# Fitting a nanobody to a PTS EIIB domain

A lone histidine sits just past the end of a helix in our target, a PTS EIIB type-3 domain-containing protein. It begins a loop that, with the neighboring strands and helices, forms the site for a 121-residue nanobody.

Target sequence: MKNILLCCAAGMSTSMLVSRMQKYAADQAIDVEINAISINELDSHLANIDCCLLGPQVKYKLAEVQQKLAPLNIPVAVIDIRDYGMMRGDKVLESALAM

Starting nanobody: EVQLVESGGGLVKPGGSLRLSCAASGFTFSTYAMAWFRQAPGKEREFVSAIRRSGSTRYVDSVKGRFTISRDNAKNSLYLQMNSLRAEDTAVYYCAAENFGKGAGGIKTYWGQGTLVTVSS

Modelled complex:
């Protein structure tokens, strides 16, 4: 089971994108847990994650997050802005699985 | 009520060893990932080590080979064996419990009050 964490800008909700990722995973019998937090909370939630996806609005933090998570061997990527805007849970999940 | 109580901190010379313990109550210990974090004076709290409910472990690179995390689910206890201690290991060490995506609507992390470790000549 892969634990996938999405990080968004403070005050942003990604609940619909997470729901669509969860639906796609269930439809494809993919064994994952998917959660989202504000990026400001990332440092408090490092015990369980296997990969980290950044919302486009926090793309500017990519290098900082990569440096923080590299010692933990946790890969980090930015969600494609089109997939984010169109709520493409299938594409976002497949991207996380390739990490 | 969730409680995490750390113990075992103290003063130790460089090269020495110390074993930290964390007693947990108020939740189903075996279903949580458990972790140690530390905070040195004037610095942000940083990840040290974690152990998932599966027993899988993770360490920050700076402690690999020196620190060993373990858990005893029968005793609701988390441990950190710290060997070959260095001055830079001086910090308050915090026990944390995290349940990724299960139950209470997403990630939830509980924290202990901390135990001080001082590594000094």
């Amino acid at each position: 089971m892969k634990n996938i964490l999405l990080c968004c800008a403070a005050g942003m909700s990604t609940s619909m994108l997470v729901s669509r990722m969860q639906k796609y995973a269930a439809d494809q019998a993919i064994d994952v847990e998917i959660n989202a937090i504000s990026i400001n909370e990332l440092d408090s939630h490092l015990a369980n994650i296997d990969c980290c996806l950044l919302g486009p609005q926090v793309k500017y933090k990519l290098a900082e997050v990569q440096q923080k998570l590299a010692p933990l061997n946790i890969p980090v990527a930015v969600i494609d802005i089109r997939d984010y805007g169109m709520m493409r849970g299938d594409k976002v999940l497949e991207s996380a699985l390739a990490m | 009520e969730v409680q995490l109580v750390e113990s075992g901190g103290g003063l130790v010379k460089p090269g020495g060893s110390l074993r930290l313990s964390c007693a947990a109550s108020g939740f189903t210990f075996s279903t949580y990932a458990m972790a140690w974090f530390r905070q040195a004076p004037g610095k942000e709290r940083e990840f040290v080590s974690a152990i998932r409910r599966s027993g899988s472990t993770r360490y920050v690179d700076s402690v690999k080979g020196r620190f060993t995390i373990s858990r005893d689910n029968a005793k609701n206890s988390l441990y950190l064996q710290m060997n070959s201690l260095r001055a830079e290991d001086t910090a308050v060490y915090y026990c944390a419990a995290e349940n990724f995506g299960k139950g209470a609507g997403g990630i939830k992390t509980y924290w202990g009050q901390g135990t001080l470790v001082t590594v000094s000549s």

All structures and outcomes here are computed, and none has been checked by experiment. A script makes each candidate by changing the parent sequence, meaning the best design so far. Changes are always in the nanobody, whose binding loops are CDR1, CDR2 and CDR3. Numbering runs sequentially along each chain and follows no antibody scheme.

1. Would the Arg58His variant be preferred over the parent sequence for engaging the target? Result: No, the parent is predicted to bind far better. Arg58, in CDR2, hydrogen-bonds to the backbone of target Ile49 and Leu72 and rests against Ile74. Histidine is probably too short to bridge these points, and the candidate cannot be placed reliably on the target.

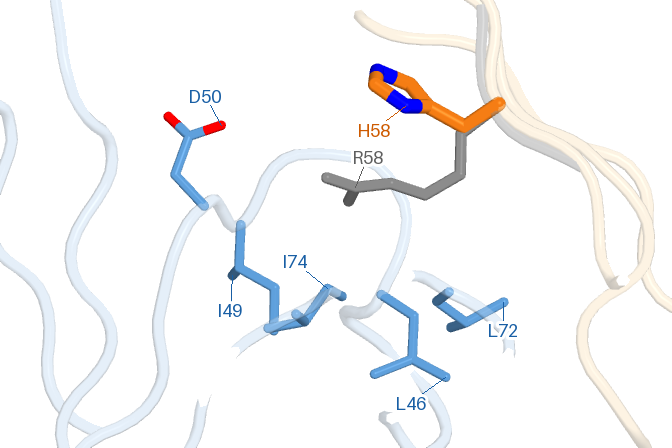
Arg58His is laid onto the parent's pose near target Ile49, Leu72 and Ile74, with the old side chain gray, the new one orange and the target's residues blue. The close-ups each come from a single predicted structure, whose polar contacts are dashed; the description keeps to bonds found in a majority of the models.

2. Which way does affinity move with Arg52Ser + Arg58Phe? Result: Steeply downward, in the prediction. Arg52, also in CDR2, forms a salt bridge with target Asp50 and hydrogen-bonds to the backbone of Asn48 and Ile49. Neither replacement has arginine's charge, and no dependable binding mode emerges, though the two effects cannot be separated.

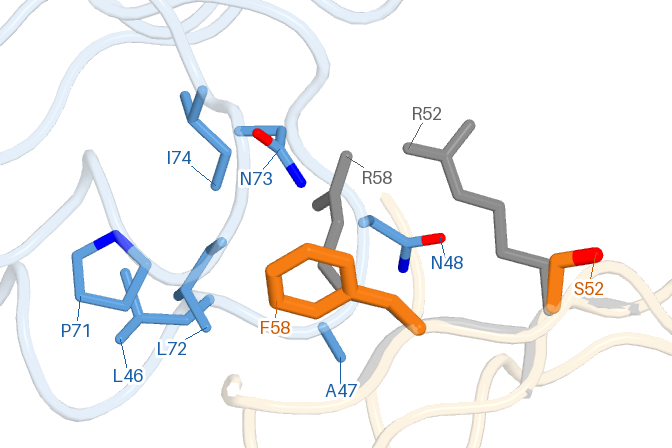
Arg52Ser + Arg58Phe is overlaid on the parent's pose beside target Asn48, Leu72 and Ile74.

3. Does Arg52Asn compromise binding? Result: Yes, predicted binding suffers severely. Asparagine can form hydrogen bonds, but it is short and neutral, so it presumably cannot replace the salt bridge to target Asp50. The position of the whole nanobody becomes uncertain.

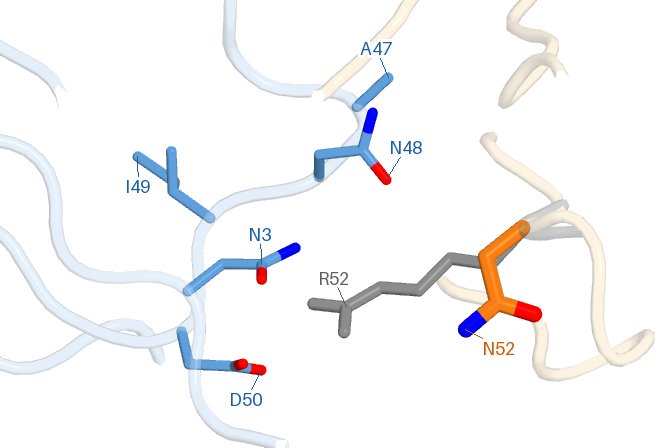
Arg52Asn is superimposed on the parent's pose near target Asn48, Ile49 and Asp50.

4. Would Arg52Leu + Gly101Phe be preferred over the parent sequence? Result: No, it is expected to bind much more weakly. Leucine cannot make Arg52's polar contacts, while phenylalanine adds bulk where CDR3 only grazes target Glu33 and Asn35. There is no trustworthy pose, and either change could contribute.

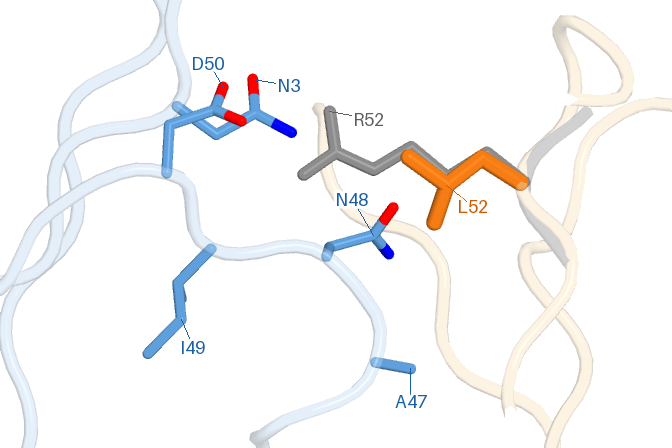
Arg52Leu is laid onto the parent's pose beside target Asn48, Ile49 and Asp50.

5. In which direction does affinity move with Ser56Arg + Phe100Trp? Result: Upward, as computed. Ser56 in CDR2 has no stable partner, whereas arginine forms a salt bridge with target Asp50. In CDR3, the larger tryptophan keeps phenylalanine's contacts and also reaches target strand residues Ile4 and Leu5. The nanobody's Gly101 backbone gains a hydrogen bond to target Asn35, while its Thr109 loses one to target Ser44. Charge pairing and broader packing may both help, and both changes are carried forward.

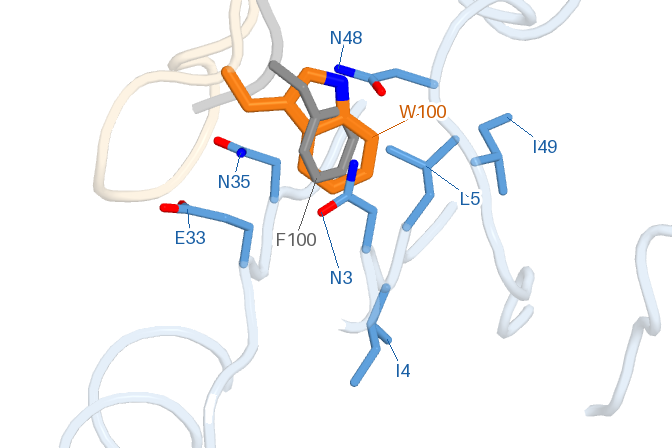
Phe100Trp is shown with target Asn3, Ile4, Leu5, Glu33 and Asn35.

6. Does Arg52Asn + Arg56Ser weaken binding? Result: Yes, the predicted loss is large. The pair removes both arginines that meet target Asp50. With no charged partner for that aspartate, the loop probably loses its hold, and the candidate finds no convincing pose.

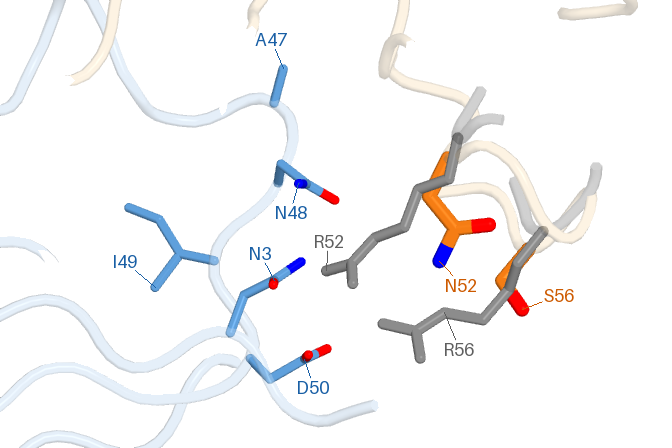
Arg52Asn + Arg56Ser appears beside target Asn48, Ile49 and Asp50.

7. Would Glu98His engage the target better than the parent sequence does? Result: No, the prediction strongly favors the parent. Glu98 in CDR3 lies against target His45 and Ala47. A rigid ring may fit there less well than a flexible acid, but the modelled complex is too uncertain to tell.

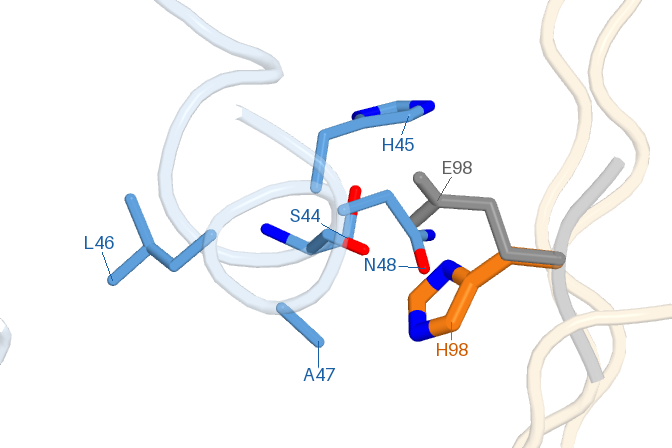
Glu98His is shown near target His45, Ala47 and Asn48.

8. Where does affinity go with Arg52Thr? Result: Predicted affinity falls sharply. Arginine's salt bridge to target Asp50 and hydrogen bonds to Asn48 and Ile49 give way to a glancing contact with Asn48. Threonine seems too short to span the gap.

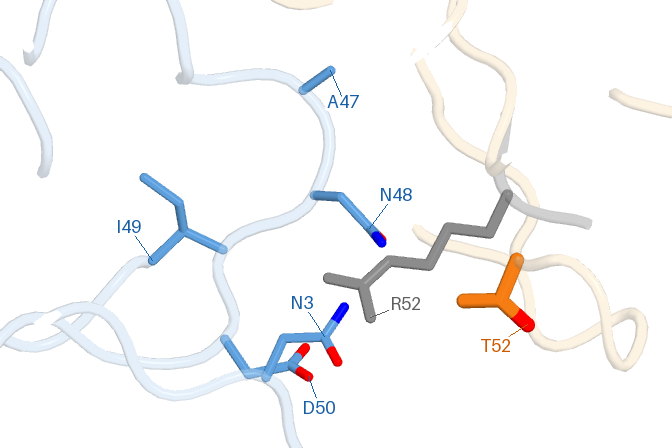
Arg52Thr is drawn with target Asn48, Ile49 and Asp50.

9. Is binding compromised by Arg52Asn + Ser54Gly? Result: Yes, heavily, according to the prediction. Position 54 in CDR2 makes no lasting contact as either residue. Asn52 merely brushes target Asn48, so the lost arginine contacts are the likelier cause.

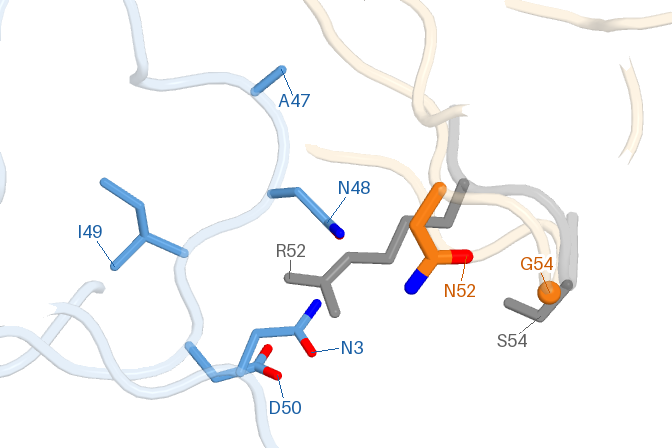
Arg52Asn + Ser54Gly is shown near target Asn48, Ile49 and Asp50.

10. Would Arg52Asn alone be preferred over the current parent sequence? Result: No, the parent is again predicted to bind far better. Asn52 hardly reaches target Asn48, and a new hydrogen bond from the nanobody's Glu98 to target His45 does not make up the loss. Arg56 is now present, but apparently cannot stand in for Arg52.

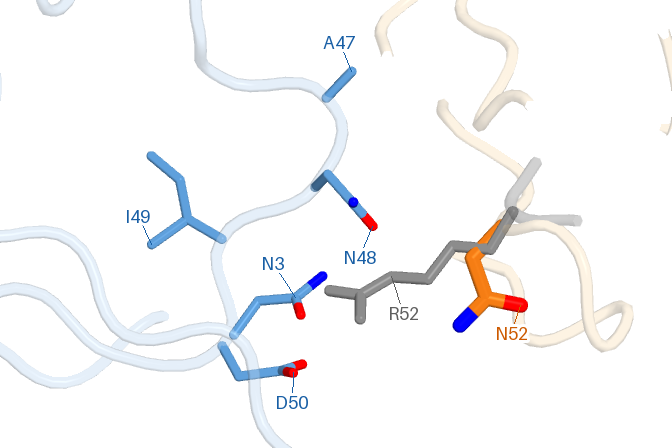
Arg52Asn appears with target Ala47, Asn48 and Asp50.

11. Which way does affinity move with Arg56His + Arg58Gln? Result: Far downward, in the model. His56 loses the salt bridge to target Asp50, and Gln58 only skims target Ile49 and Leu72, where arginine bonds to the backbone. Both replacements are shorter and largely uncharged, and both may contribute.

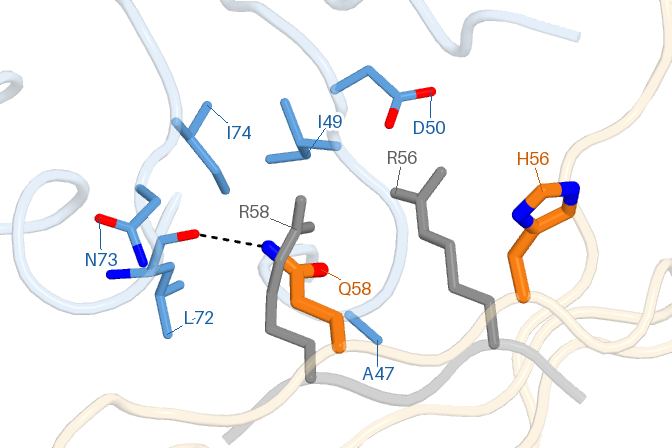
Arg56His + Arg58Gln is drawn beside target Ile49, Asp50, Leu72 and Ile74.

12. Does Lys102His compromise binding? Result: No, predicted binding is about the same. This CDR3 position trades a faint contact with target Gln22 for an equally faint one with Asn35, so little seems to be at stake. The parent sequence keeps its lysine.

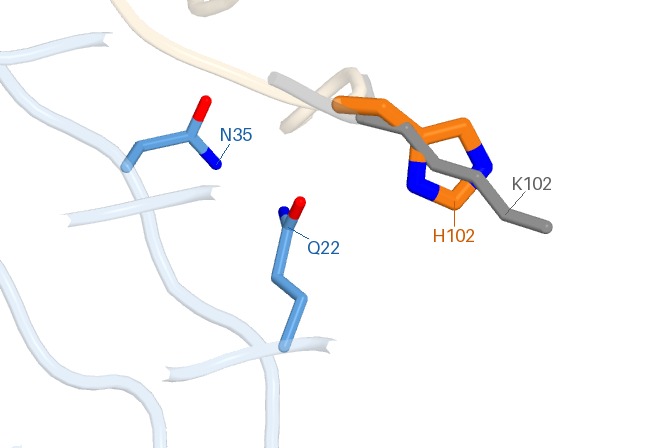
Lys102His is shown with target Gln22 and Asn35.

13. Would the Glu98Arg variant be preferred for engaging the target? Result: No, it is expected to bind far worse. The change reverses the charge and lengthens the side chain next to target His45 and Ala47, leaving no reliable pose. Together with Glu98His, this suggests that the spot disfavors larger, more basic residues.

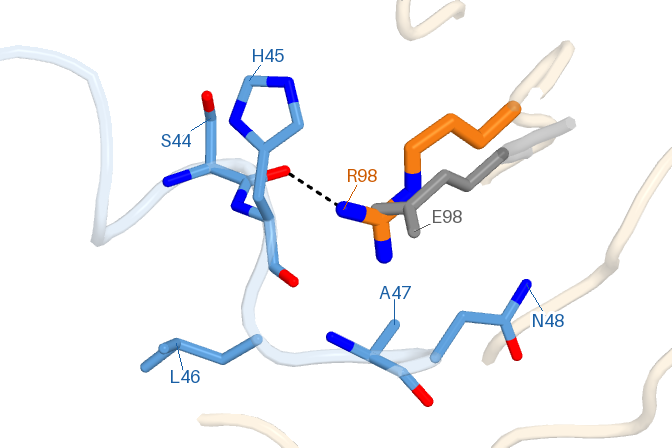
Glu98Arg appears near target His45, Ala47 and Asn48.

14. In which direction does Ala35Trp move affinity? Result: Downward, as predicted. Alanine in CDR1 scarcely meets target Ala47, whereas tryptophan presses against both Ser44 and Ala47. The nanobody's Glu98 gains hydrogen bonds but stops packing against target Ala47, and its Trp100 loses target Ile49. The added bulk may disturb neighbors that already fit.

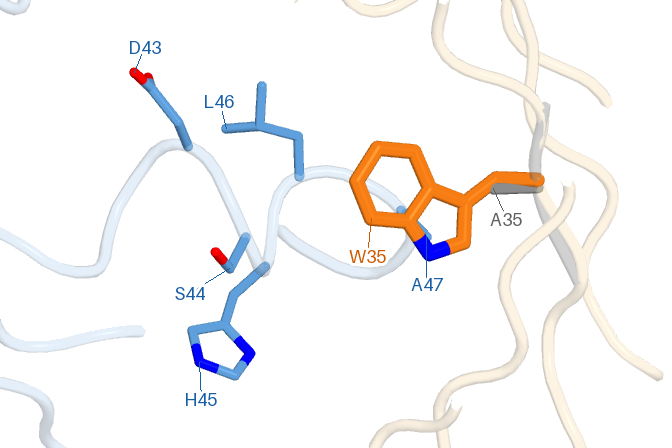
Ala35Trp is drawn with target Ser44, His45 and Ala47.

15. Does Arg52His impair binding? Result: Yes, computed binding is much weaker. Histidine hydrogen-bonds to target Asn3 but gives up Asn48, Ile49 and Asp50, and several CDR3 contacts also disappear. A bond to the strand seems a poor exchange for arginine's hold on the loop.

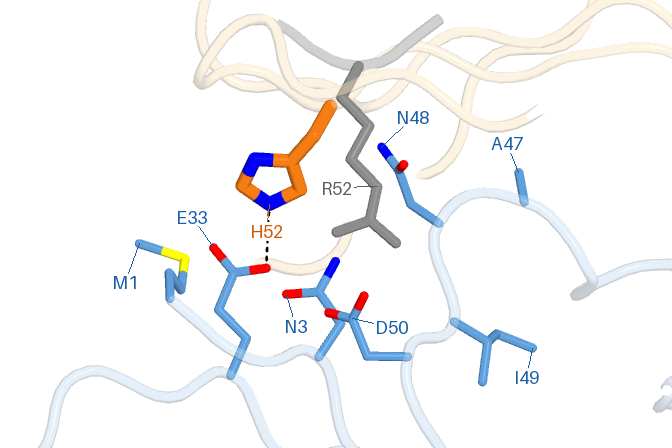
Arg52His is shown beside target Asn3, Asn48, Ile49 and Asp50.

16. Would Arg52Asn + Arg53Lys be preferred over the parent sequence? Result: No, the parent has the better predicted binding. Asn52 again just grazes target Asn48. Next door, Lys53 brushes target Met1, where arginine has no regular contact. The drop is smaller than with Arg52Asn alone, which these contacts do not explain.

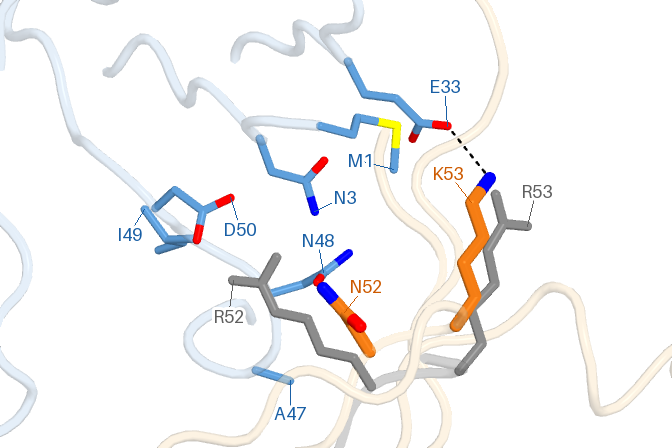
Arg52Asn + Arg53Lys appears with target Met1, Asn48 and Asp50.

17. Where does affinity go with Trp100Phe + Ala104Arg? Result: Modelled affinity goes down. The smaller ring no longer reaches target Ile4 and Leu5, and Arg104, also in CDR3, loses alanine's contact with target Ser15. This fits a benefit from tryptophan's broad face, although the paired change prevents a firm attribution.

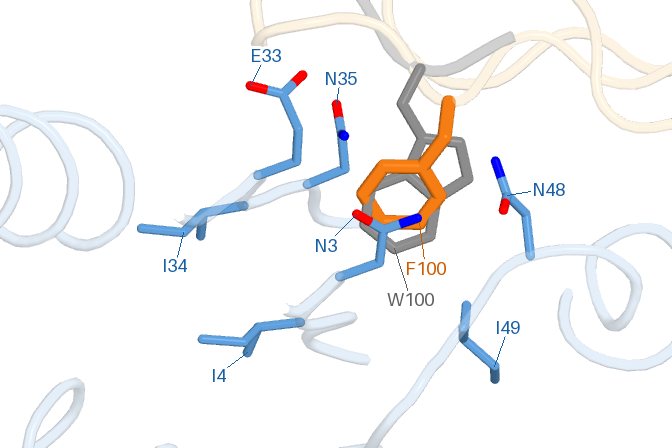
Trp100Phe is drawn near target Asn3, Ile4, Glu33 and Asn35.

18. Does Thr109Gln compromise binding? Result: It doesn't; it is predicted to strengthen it greatly. Thr109 in CDR3 hydrogen-bonds to target His45, whereas glutamine lies against that histidine and bonds to the backbone of Ser44. Its extra length probably lets it do both. Framework Phe37 now meets target Ser44, and the nanobody's Arg58 shifts a backbone bond from target Leu72 to Leu46. The nanobody's Asp61 and Glu98 lose their packing against target Pro71 and His45, respectively. The change joins the parent sequence.

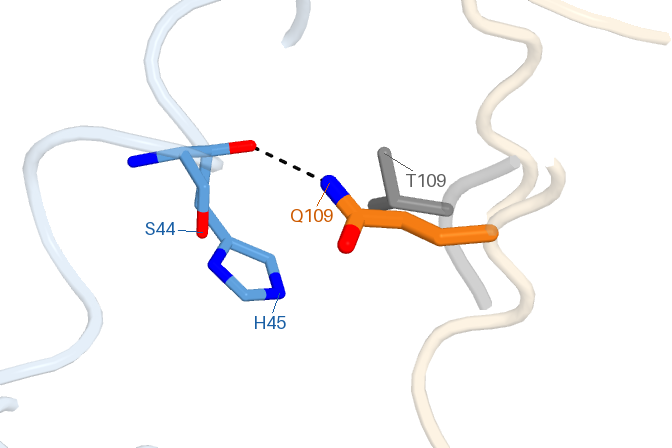
Thr109Gln is shown with target Ser44 and His45.

19. Would Gly106Tyr be preferred over the parent sequence? Result: No, the parent is expected to bind better. Glycine in CDR3 lightly touches target Asn35, while Tyr106 hydrogen-bonds to it through its own backbone. The nanobody's Arg58 switches back from target Leu46 to Leu72. The contacts offer no clear reason for the loss, though the loop may rely on glycine's flexibility.

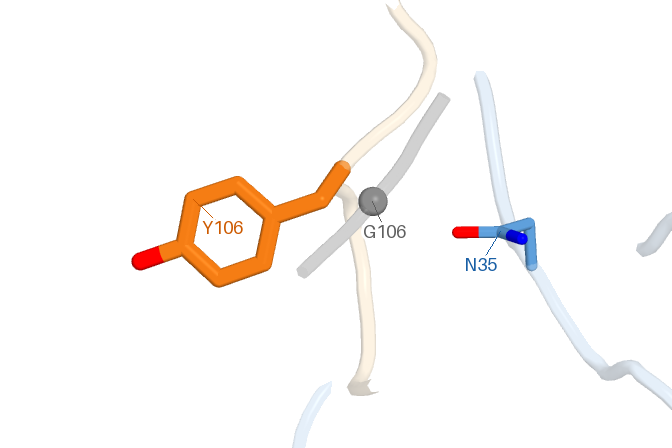
Gly106Tyr is drawn beside target Asn35.

The best design overall is candidate 18, which carries Ser56Arg + Phe100Trp + Thr109Gln. It is predicted to bind far better than the starting nanobody, and its interface is modelled with confidence.

Final nanobody: EVQLVESGGGLVKPGGSLRLSCAASGFTFSTYAMAWFRQAPGKEREFVSAIRRSGRTRYVDSVKGRFTISRDNAKNSLYLQMNSLRAEDTAVYYCAAENWGKGAGGIKQYWGQGTLVTVSS

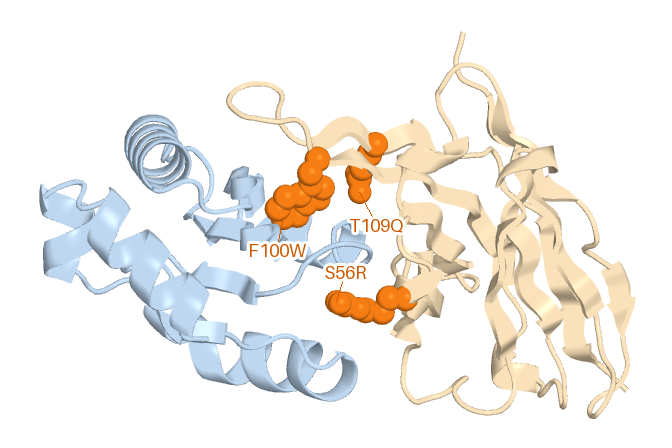
The whole final complex shows the target in pale blue and the nanobody in pale orange, with the side chains from Ser56Arg + Phe100Trp + Thr109Gln as orange spheres.

So what does this target want from a binder? The predictions favor long, positively charged hydrogen-bond donors in CDR2. Arg52 has the strongest support: it engages target Asn48 and Asp50, and every candidate that replaces it fares worse. Arg58 holds the backbone of the same target loop, and Arg56 gives Asp50 another partner.

In CDR3, the predictions favor glutamine at 109, reaching past target His45 to the Ser44 backbone, and glutamate over histidine or arginine at 98. They also lean toward a broad aromatic at 100, spread across the target's strands, although neither Trp100 nor Arg56 is tested alone.

The changes to avoid are shorter or neutral side chains at nanobody positions 52 and 58 and large aromatics at 35 and 106. Those last two each add a contact and still lower predicted affinity, so a new contact has to be judged along with its effect on the rest of the interface.